The target is a type II toxin-antitoxin system RelE/ParE family toxin from Burkholderiales.

Target sequence: MSIKPMEGIWEVLLTETAEQDYIDIIRWTVQNFGEHQAKTYSLTLNLALATLEKSPNIIGAKQREELGARIYTLHVVRNGKKGRHIIVFCASERNTIEVLRLLHDSMDFESHL

Starting antibody Fv, numbered sequentially along each chain: VH: EVQLVQSGPELKKPGASVKVSCKASGYVFTLHGINWVRQAPGQGLEWMGWIRVITGITTYADDFKGRFVFSLDTSVSTAYLQISSLKAEDTAVYYCERRSRDSNWGQGTLVTVSS VL: DIQVTQSPSSLSASVGDRVTITCITSTDIKKNLNWYQQKPGKVPKLLISGASELRPGVPSRFSGSGSGTDFTLTISSLQPEDVATYYCLQYYSRLFTFGQGTKVEIK

The two are predicted to dock like this:
């Protein structure tokens, strides 16, 4: 009998760089759109991160071998539409997802990894 | 720098309740889960469970279901452990730990339950 | 629940000795095992994550190996500041489990 972790329970861990990306996104949003919009977008980002707890193979996650072994991207979605940011993450053998960066969709990912 | 500062030691009688606080700073509180770990005097570490700060969803080890409750106040970046109906066997140091790549521990809170 | 058996429960060795501590799990946990050090009167410190990844700032005399069910923490040359109790932690299942601990002392 094979014993596996329960489905939908992946541990999502942010790197210091990814956490700083999150802070920078929220700070920029406050500056340009105010605190209400920043709270709304932080909830959107939080929900996208929580979605990864289910599996790195969720709909919308794409493997990006050109960026490195086991590198994936997931576009942040809000109300069924793509947002401006992409979660860059690594899925490990230990059912852990390491979030490497949160990048704007206009960025050159290679130069920021 | 990441810091977890726990509330001070508690001396309680059997049957009372205690609420241990764990105030976090130096990081985005909602992005990292909090583990709770017990260490009875002279004993090893026991994992009690964790709380996922983003969702508030809790997981308790079997021995800690019932009288032990994890909770949060995100407005002050604080996690709580509440123990009800205290027993002498609850005497221990209780740690909060931010689960991350490098793991960060609070300083521990000694709860002493004595008649 | 996944059982974790850590051995030995204690050991005494001389400065410079090679020290080996083992954790054996009841089921295959892949590499989902951490090693922690707790010095007397101090909070635990993560030494090794993912069975073999040495954390930043941890001396290179510490190493971890293994996967599946058999895991080893090695101190290649024991130093006086390594007096501590060492714990493994499995985190493969939704319920994490610490080993019982290994107390390391200097002769």
């Amino acid at each position: 009998m094979s014993i596996k972790p329960m489905e939908g329970i992946w541990e999502v861990l942010l790197t210091e760089t990814a956490e700083q990306d999150y802070i920078d996104i929220i700070r920029w949003t406050v500056q340009n759109f105010g605190e209400h919009q920043a709270k709304t977008y932080s909830l959107t980002l939080n929900l996208a991160l929580a979605t990864l707890e289910k599996s790195p193979n969720i709909i919308g996650a794409k493997q990006r071998e050109e960026l490195g072994a086991r590198i994936y991207t997931l576009h942040v979605v809000r109300n069924g539409k793509k947002g401006r940011h992409i979660i860059v993450f690594c899925a490990s053998e230990r059912n852990t997802i390491e979030v490497l960066r949160l990048l704007h969709d206009s960025m050159d990912f290679e130069s920021h990894l | 720098e990441v810091q977890l500062v726990q509330s001070g030691p508690e001396l309680k009688k059997p049957g009372a309740s205690v609420k241990v606080s764990c105030k976090a700073s130096g990081y985005v509180f909602t992005l990292h889960g909090i583990n709770w770990v017990r260490q009875a005097p002279g004993q090893g570490l026991e994992w009690m469970g964790w709380i996922r700060v983003i969702t508030g969803i809790t997981t308790y080890a079997d021995d800690f279901k019932g009288r032990f409750v994890f909770s949060l106040d995100t407005s002050v970046s604080t996690a709580y452990l509440q123990i009800s109906s205290l027993k002498a066997e609850d005497t221990a140091v209780y740690y909060c730990e931010r689960r991350s790549r490098d793991s960060n521990w609070g300083q521990g809170t000694l709860v002493t339950v004595s008649s | 629940d996944i059982q974790v058996t850590q051995s030995p429960s204690s050991l005494s060795a001389s400065v410079g000795d090679r020290v080996t501590i083992t954790c054996i799990t009841s089921t295959d946990i892949k590499k989902n095992l951490n090693w922690y050090q707790q010095k007397p009167g101090k909070v635990p410190k993560l030494l090794i994550s993912g069975a073999s990844e040495l954390r930043p700032g941890v001396p290179s005399r510490f190493s971890g190996s293994g996967s599946g069910t058999d895991f080893t923490l090695t101190i290649s040359s024991l130093q006086p500041e390594d007096v501590a109790t060492y714990y493994c932690l499995q985190y493969y299942s939704r319920l994490f489990t610490f080993g019982q601990g290994t107390k390391v002392e200097i002769k």

Nothing here rests on binding measurements, as every structure and outcome is a prediction.

Round 1 makes the mutation VL K31N, and predicted affinity decreases. The lysine, in CDR-L1, has no steady contact with the target, and the asparagine variant cannot be placed with confidence. Losing a positive charge might matter against a surface rich in glutamates, but the contacts offer no explanation. The starting design remains the baseline.

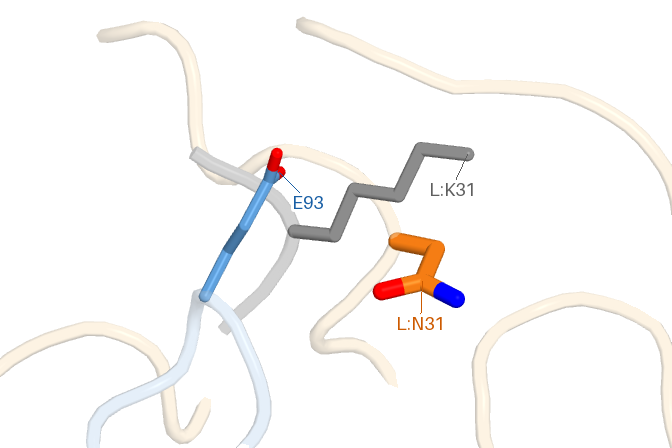
VL K31N near target E93, with the old side chain in gray, the new one in orange and target residues in blue. Only one of the repeated predictions is pictured each time, with dashes for its possible hydrogen bonds; the text goes by what most predictions agree on, which may be fewer bonds.

In round 2, VH T55S is predicted to improve binding. The CDR-H2 threonine only grazes target A50, whereas serine hydrogen bonds to target E53. The pose shifts: VH I54 now also packs against target L49 and A50, VL N32 hydrogen bonds to target R94, and VH R52 loses its salt bridge to target E53. Dropping the methyl group while keeping the hydroxyl may let the loop settle against this helical surface. The mutation enters the baseline.

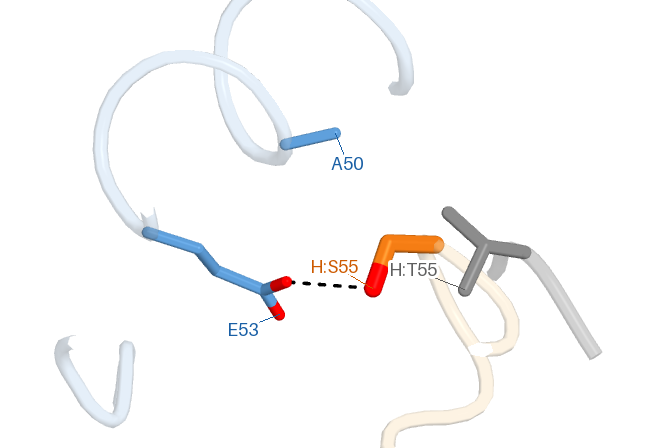
VH T55S with target A50 and E53.

Round 3 tests VL R94Q, and predicted affinity rises sharply. The CDR-L3 arginine makes only glancing contact with target M6 and I9. Glutamine hydrogen bonds to the backbone of target I9 and N95 and packs against target E11, although VL Y91 stops packing on the target's own R94. A shorter, neutral amide that can both donate and accept hydrogen bonds seems well suited to these exposed backbone groups. The baseline now carries VH T55S and VL R94Q.

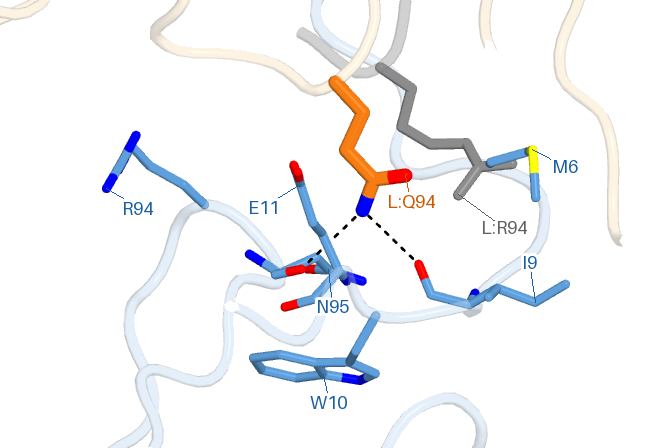
VL R94Q with target M6, I9, W10, E11, R94 and N95.

With VH V28L in round 4, the design is a poorer predicted binder. Valine in CDR-H1 packs against target Y22 and I23, and leucine reaches the same residues. The extra carbon finds no new partner, so the contacts do not explain the loss, though the compact, beta-branched valine may simply fit this helix face better. Valine stays.

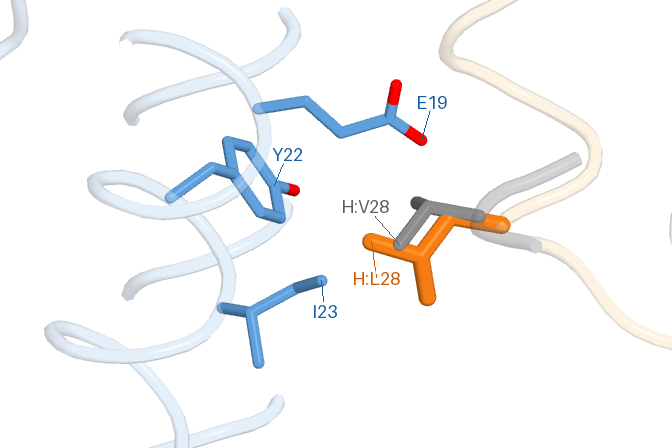
VH V28L with target E19, Y22 and I23.

Round 5 introduces VH S55H, which is predicted to impair binding. Histidine hydrogen bonds to target E53 just as serine does, but the pose shifts. VH R52 regains its salt bridge to target E53, the VH V28 backbone bonds to target E19, and VH R101 packs on target E98. Meanwhile, VH R52 leaves target I9, and VL Q94 loses its packing on target E11 and its bond to the target N95 backbone. The bulkier ring probably reaches its partner at the expense of the fit elsewhere. The baseline keeps serine.

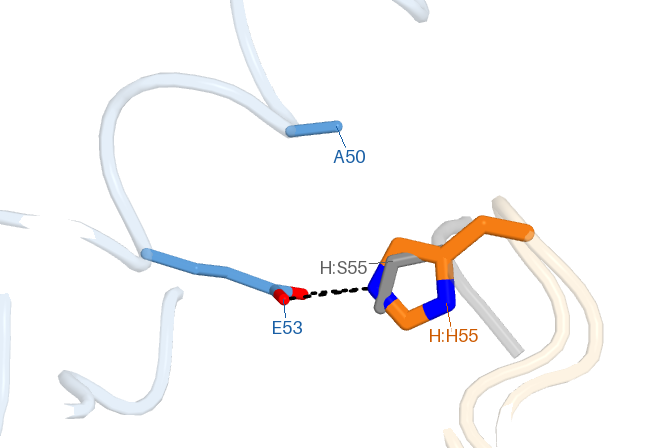
VH S55H with target A50 and E53.

The mutation in round 6 is VH L31W, and predicted affinity falls steeply. This CDR-H1 leucine packs against target L14, E19 and Y22. Tryptophan retains those contacts and extends to target I23, but VH V28 loses its own contact with that residue. The indole appears to crowd a space that leucine already fills, displacing a neighbor as it does so. The mutation is discarded.

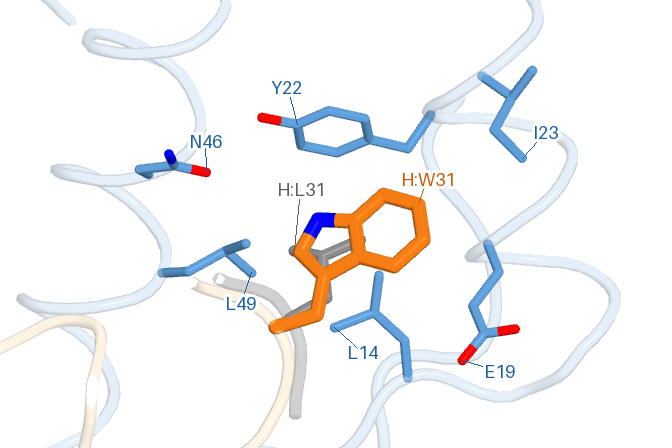
VH L31W with target L14, E19, Y22, I23, N46 and L49.

Round 7 tries VH R52K and gives a much poorer predicted binder. The CDR-H2 arginine packs on both target I9 and E53, while lysine touches only E53. VL Q94 shifts its packing from target E11 to I9 and loses its bond to the target N95 backbone, and a new bond from the VH V28 backbone to target E19 does not compensate. Since the charge is unchanged, the reach and broad, flat guanidinium group of arginine are likely what count. Arginine is retained.

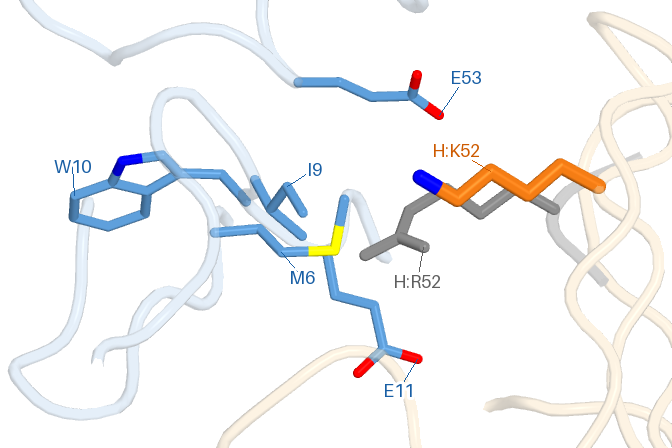
VH R52K with target M6, I9, W10, E11 and E53.

Predicted affinity decreases with VL K30Y in round 8. The CDR-L1 lysine only brushes target E93. Tyrosine packs on target R94 and hydrogen bonds to it, but VL Q94 no longer packs on target E11. That loss, or the removal of a positive charge near a glutamate, may outweigh the new contacts. The baseline is unchanged.

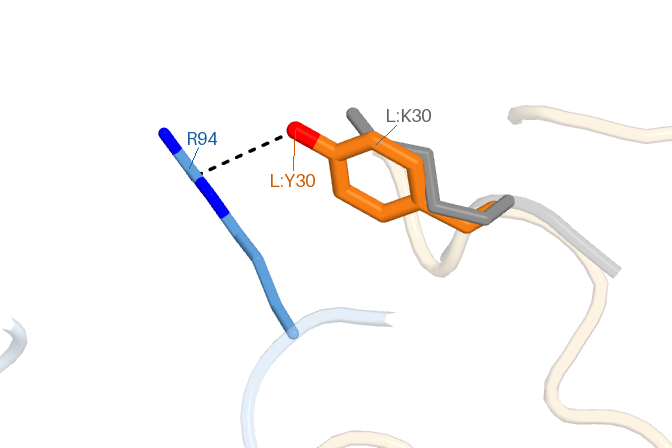
VL K30Y with target R94, the old binder overlaid on the new pose.

In round 9, VL Y92G is predicted to impair binding. The CDR-L3 tyrosine packs against target R94, and glycine has no lasting contact with the target. An aromatic ring makes a good surface for a long arginine side chain to lie on, and its removal plausibly explains the loss, perhaps along with added loop flexibility. Tyrosine stays.

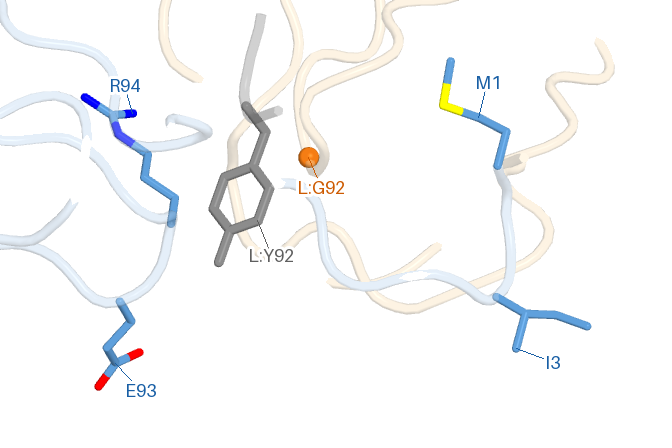
VL Y92G with target M1, I3, E93 and R94.

Round 10 makes VH V28G, and predicted affinity drops markedly. The packing of valine against target Y22 and I23 disappears, leaving glycine in faint contact with target E19. Taken with the leucine variant, this suggests that the site needs a hydrophobic side chain of modest size, and that having none costs more than having a little too much. The baseline keeps valine.

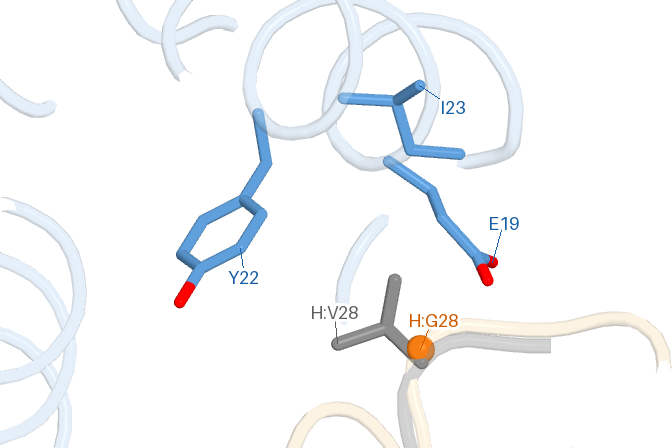
VH V28G with target E19, Y22 and I23.

VH I54L, in round 11, yields a better predicted binder. Isoleucine in CDR-H2 packs against target N46, L49 and A50, and leucine keeps N46 and L49 while trading A50 for E53. Hydrogen bonds also appear elsewhere: from VH T30 to target N46, from VH R101 to the target L14 backbone, and from the VL Y91 backbone to target R94. The two side chains are isomers, so moving the branch point seems to let the antibody seat more closely. The mutation joins VH T55S and VL R94Q in the baseline.

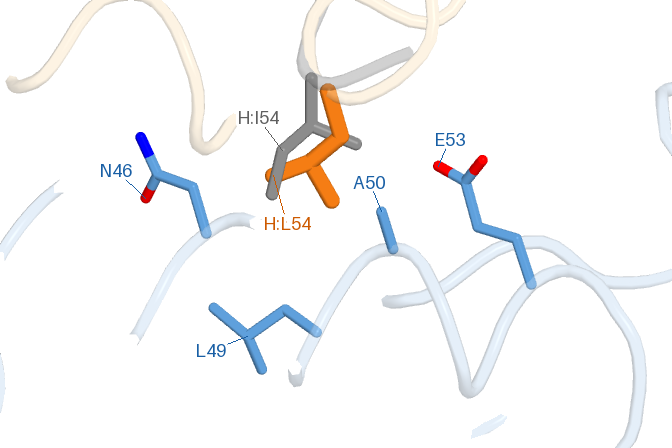
VH I54L with target N46, L49, A50 and E53.

Round 12 restores the starting residue with VL Q94R, and predicted affinity falls. Glutamine packs on target E11 and bonds to the target N95 backbone, whereas arginine bonds to the target I9 backbone instead. VL Y91 regains its packing on target R94, but the bonds from VH R101 to the target L14 backbone and from the VL Y92 backbone to target R94 are lost. The preference for glutamine thus holds in a second background, and it is kept.

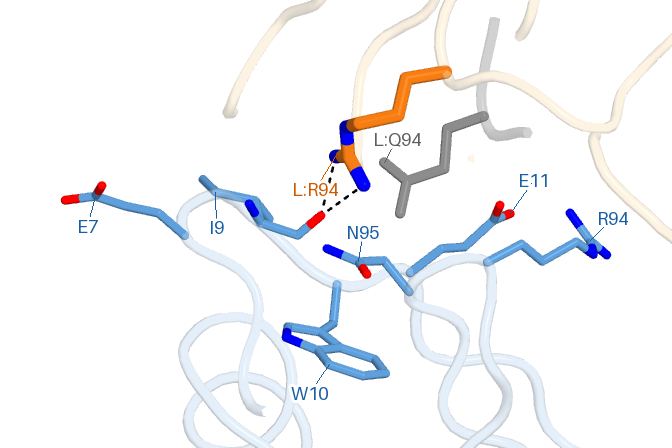
VL Q94R with target E7, I9, W10, E11, R94 and N95.

For VH V53T in round 13, predicted affinity is about the same. Neither valine nor the similarly shaped threonine makes steady contact with the target from this CDR-H2 position, which probably explains the tolerance. The bonds from VH R101 to the target L14 backbone and from the VL Y91 backbone to target R94 drop out at no evident cost. The mutation is not carried forward.

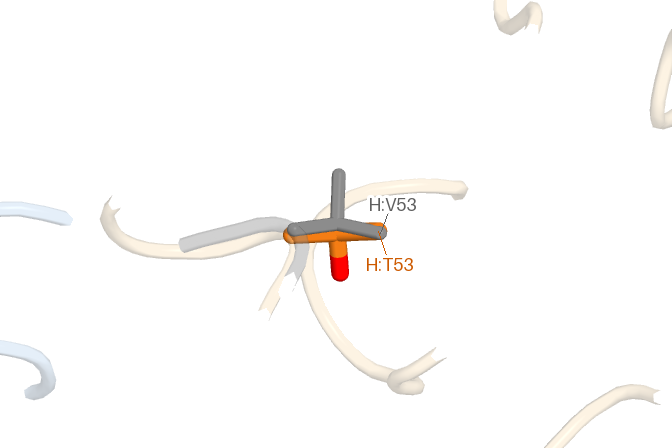
VH V53T, with no target residue near enough to be drawn.

Round 14 tests VH Y27F, which is predicted to impair binding. Either ring only skims target E19 from CDR-H1. Nearby, VH V28 gains packing and a backbone hydrogen bond with target E19, while VH T30 loses its bond to target N46. VH L54 moves from target E53 to A50, and VH R101 releases the target L14 backbone. The tyrosine hydroxyl may help position the loop, though no direct contact accounts for the result. Tyrosine remains.

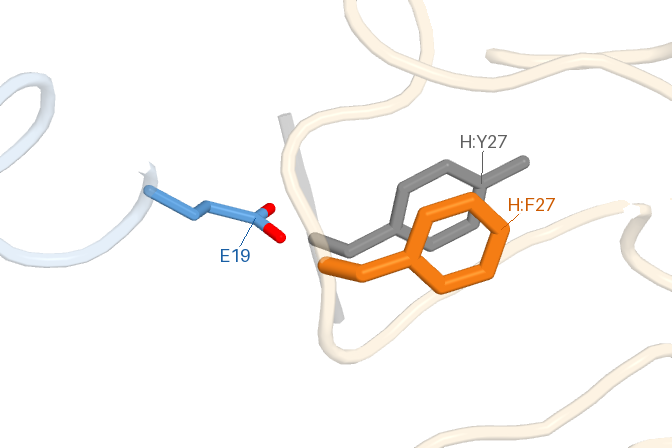
VH Y27F with target E19.

In round 15, VH S103G leaves predicted affinity essentially unchanged. This CDR-H3 position has no persistent target contact as serine or as glycine. VH L54 picks up target A50, and VH R101 again loses its bond to the target L14 backbone, suggesting that this bond contributes little by itself. The baseline keeps serine.

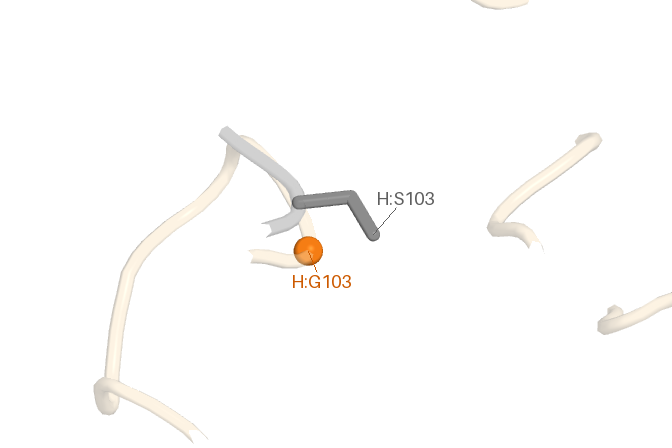
VH S103G, with no target residue within drawing range.

Round 16 makes VL L95F, and the variant is neither a better nor a poorer predicted binder. Leucine in CDR-L3 does not steadily engage the target, and the larger phenylalanine finds no partner either. The bonds from VH R101 to the target L14 backbone and from the VL Y92 backbone to target R94 are absent, with no clear effect. Leucine stays.

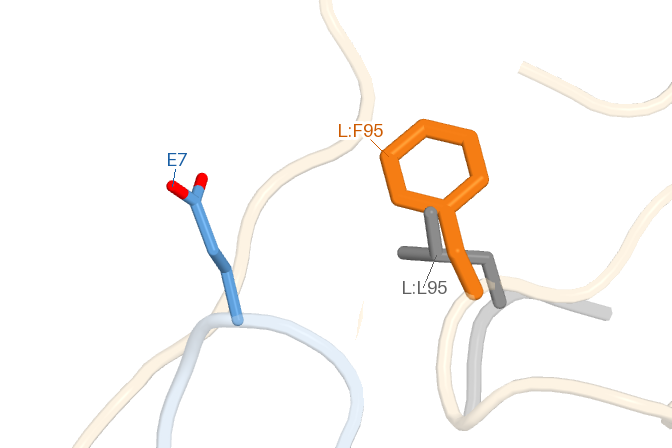
VL L95F with target E7.

The best design overall is the round 11 baseline, carrying VH I54L, VH T55S and VL R94Q. It is a far better predicted binder than the start, and its interface is modelled with confidence.

Final sequence: VH: EVQLVQSGPELKKPGASVKVSCKASGYVFTLHGINWVRQAPGQGLEWMGWIRVLSGITTYADDFKGRFVFSLDTSVSTAYLQISSLKAEDTAVYYCERRSRDSNWGQGTLVTVSS VL: DIQVTQSPSSLSASVGDRVTITCITSTDIKKNLNWYQQKPGKVPKLLISGASELRPGVPSRFSGSGSGTDFTLTISSLQPEDVATYYCLQYYSQLFTFGQGTKVEIK

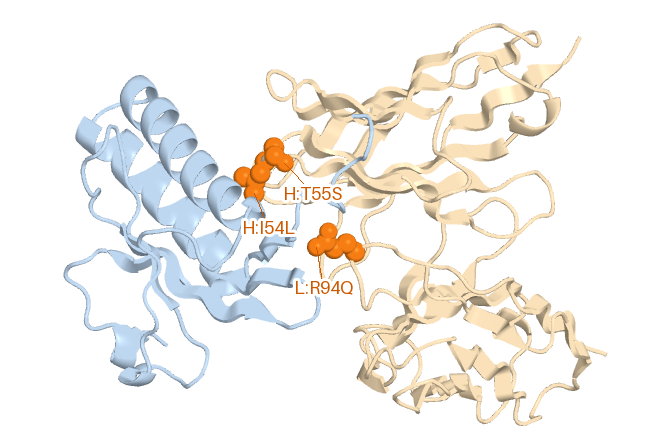
The final complex, with the target in pale blue, the binder in pale orange and side chains that differ from the start as orange spheres.

Against this target, the predictions favor medium-sized aliphatic side chains on the helical surfaces: valine at VH 28 for target Y22 and I23, leucine at VH 31 for target L14, E19 and Y22, and leucine at VH 54 for target N46, L49 and E53. Beside these, they favor a small hydroxyl at VH 55 to bond with target E53, and arginine at VH 52, which in the final model packs on target E53 and bonds to the target W10 backbone. In VL, they favor glutamine at 94 against target E11 and the N95 backbone, and tyrosine at 92 against target R94.

The modelled interface also includes salt bridges from VH R99 to target E11 and from VH R101 to target E98, and hydrogen bonds from VH H32 to target E19 and from VH T30 to target N46. These binder positions are untested, as is VH D102, which sits near the like charge of target E16.

The predictions weigh against extra bulk at VH 28, 31 and 55, glycine at VH 28 or VL 92, lysine at VH 52 and arginine at VL 94. They also favor leaving VH Y27, VL K30 and VL K31 in place despite their minimal contact, while the substitutions tried at VH 53, VH 103 and VL 95 make little difference. Above all, they favor side chains that fit without disturbing their neighbors, since a new local contact can accompany a poorer predicted binder.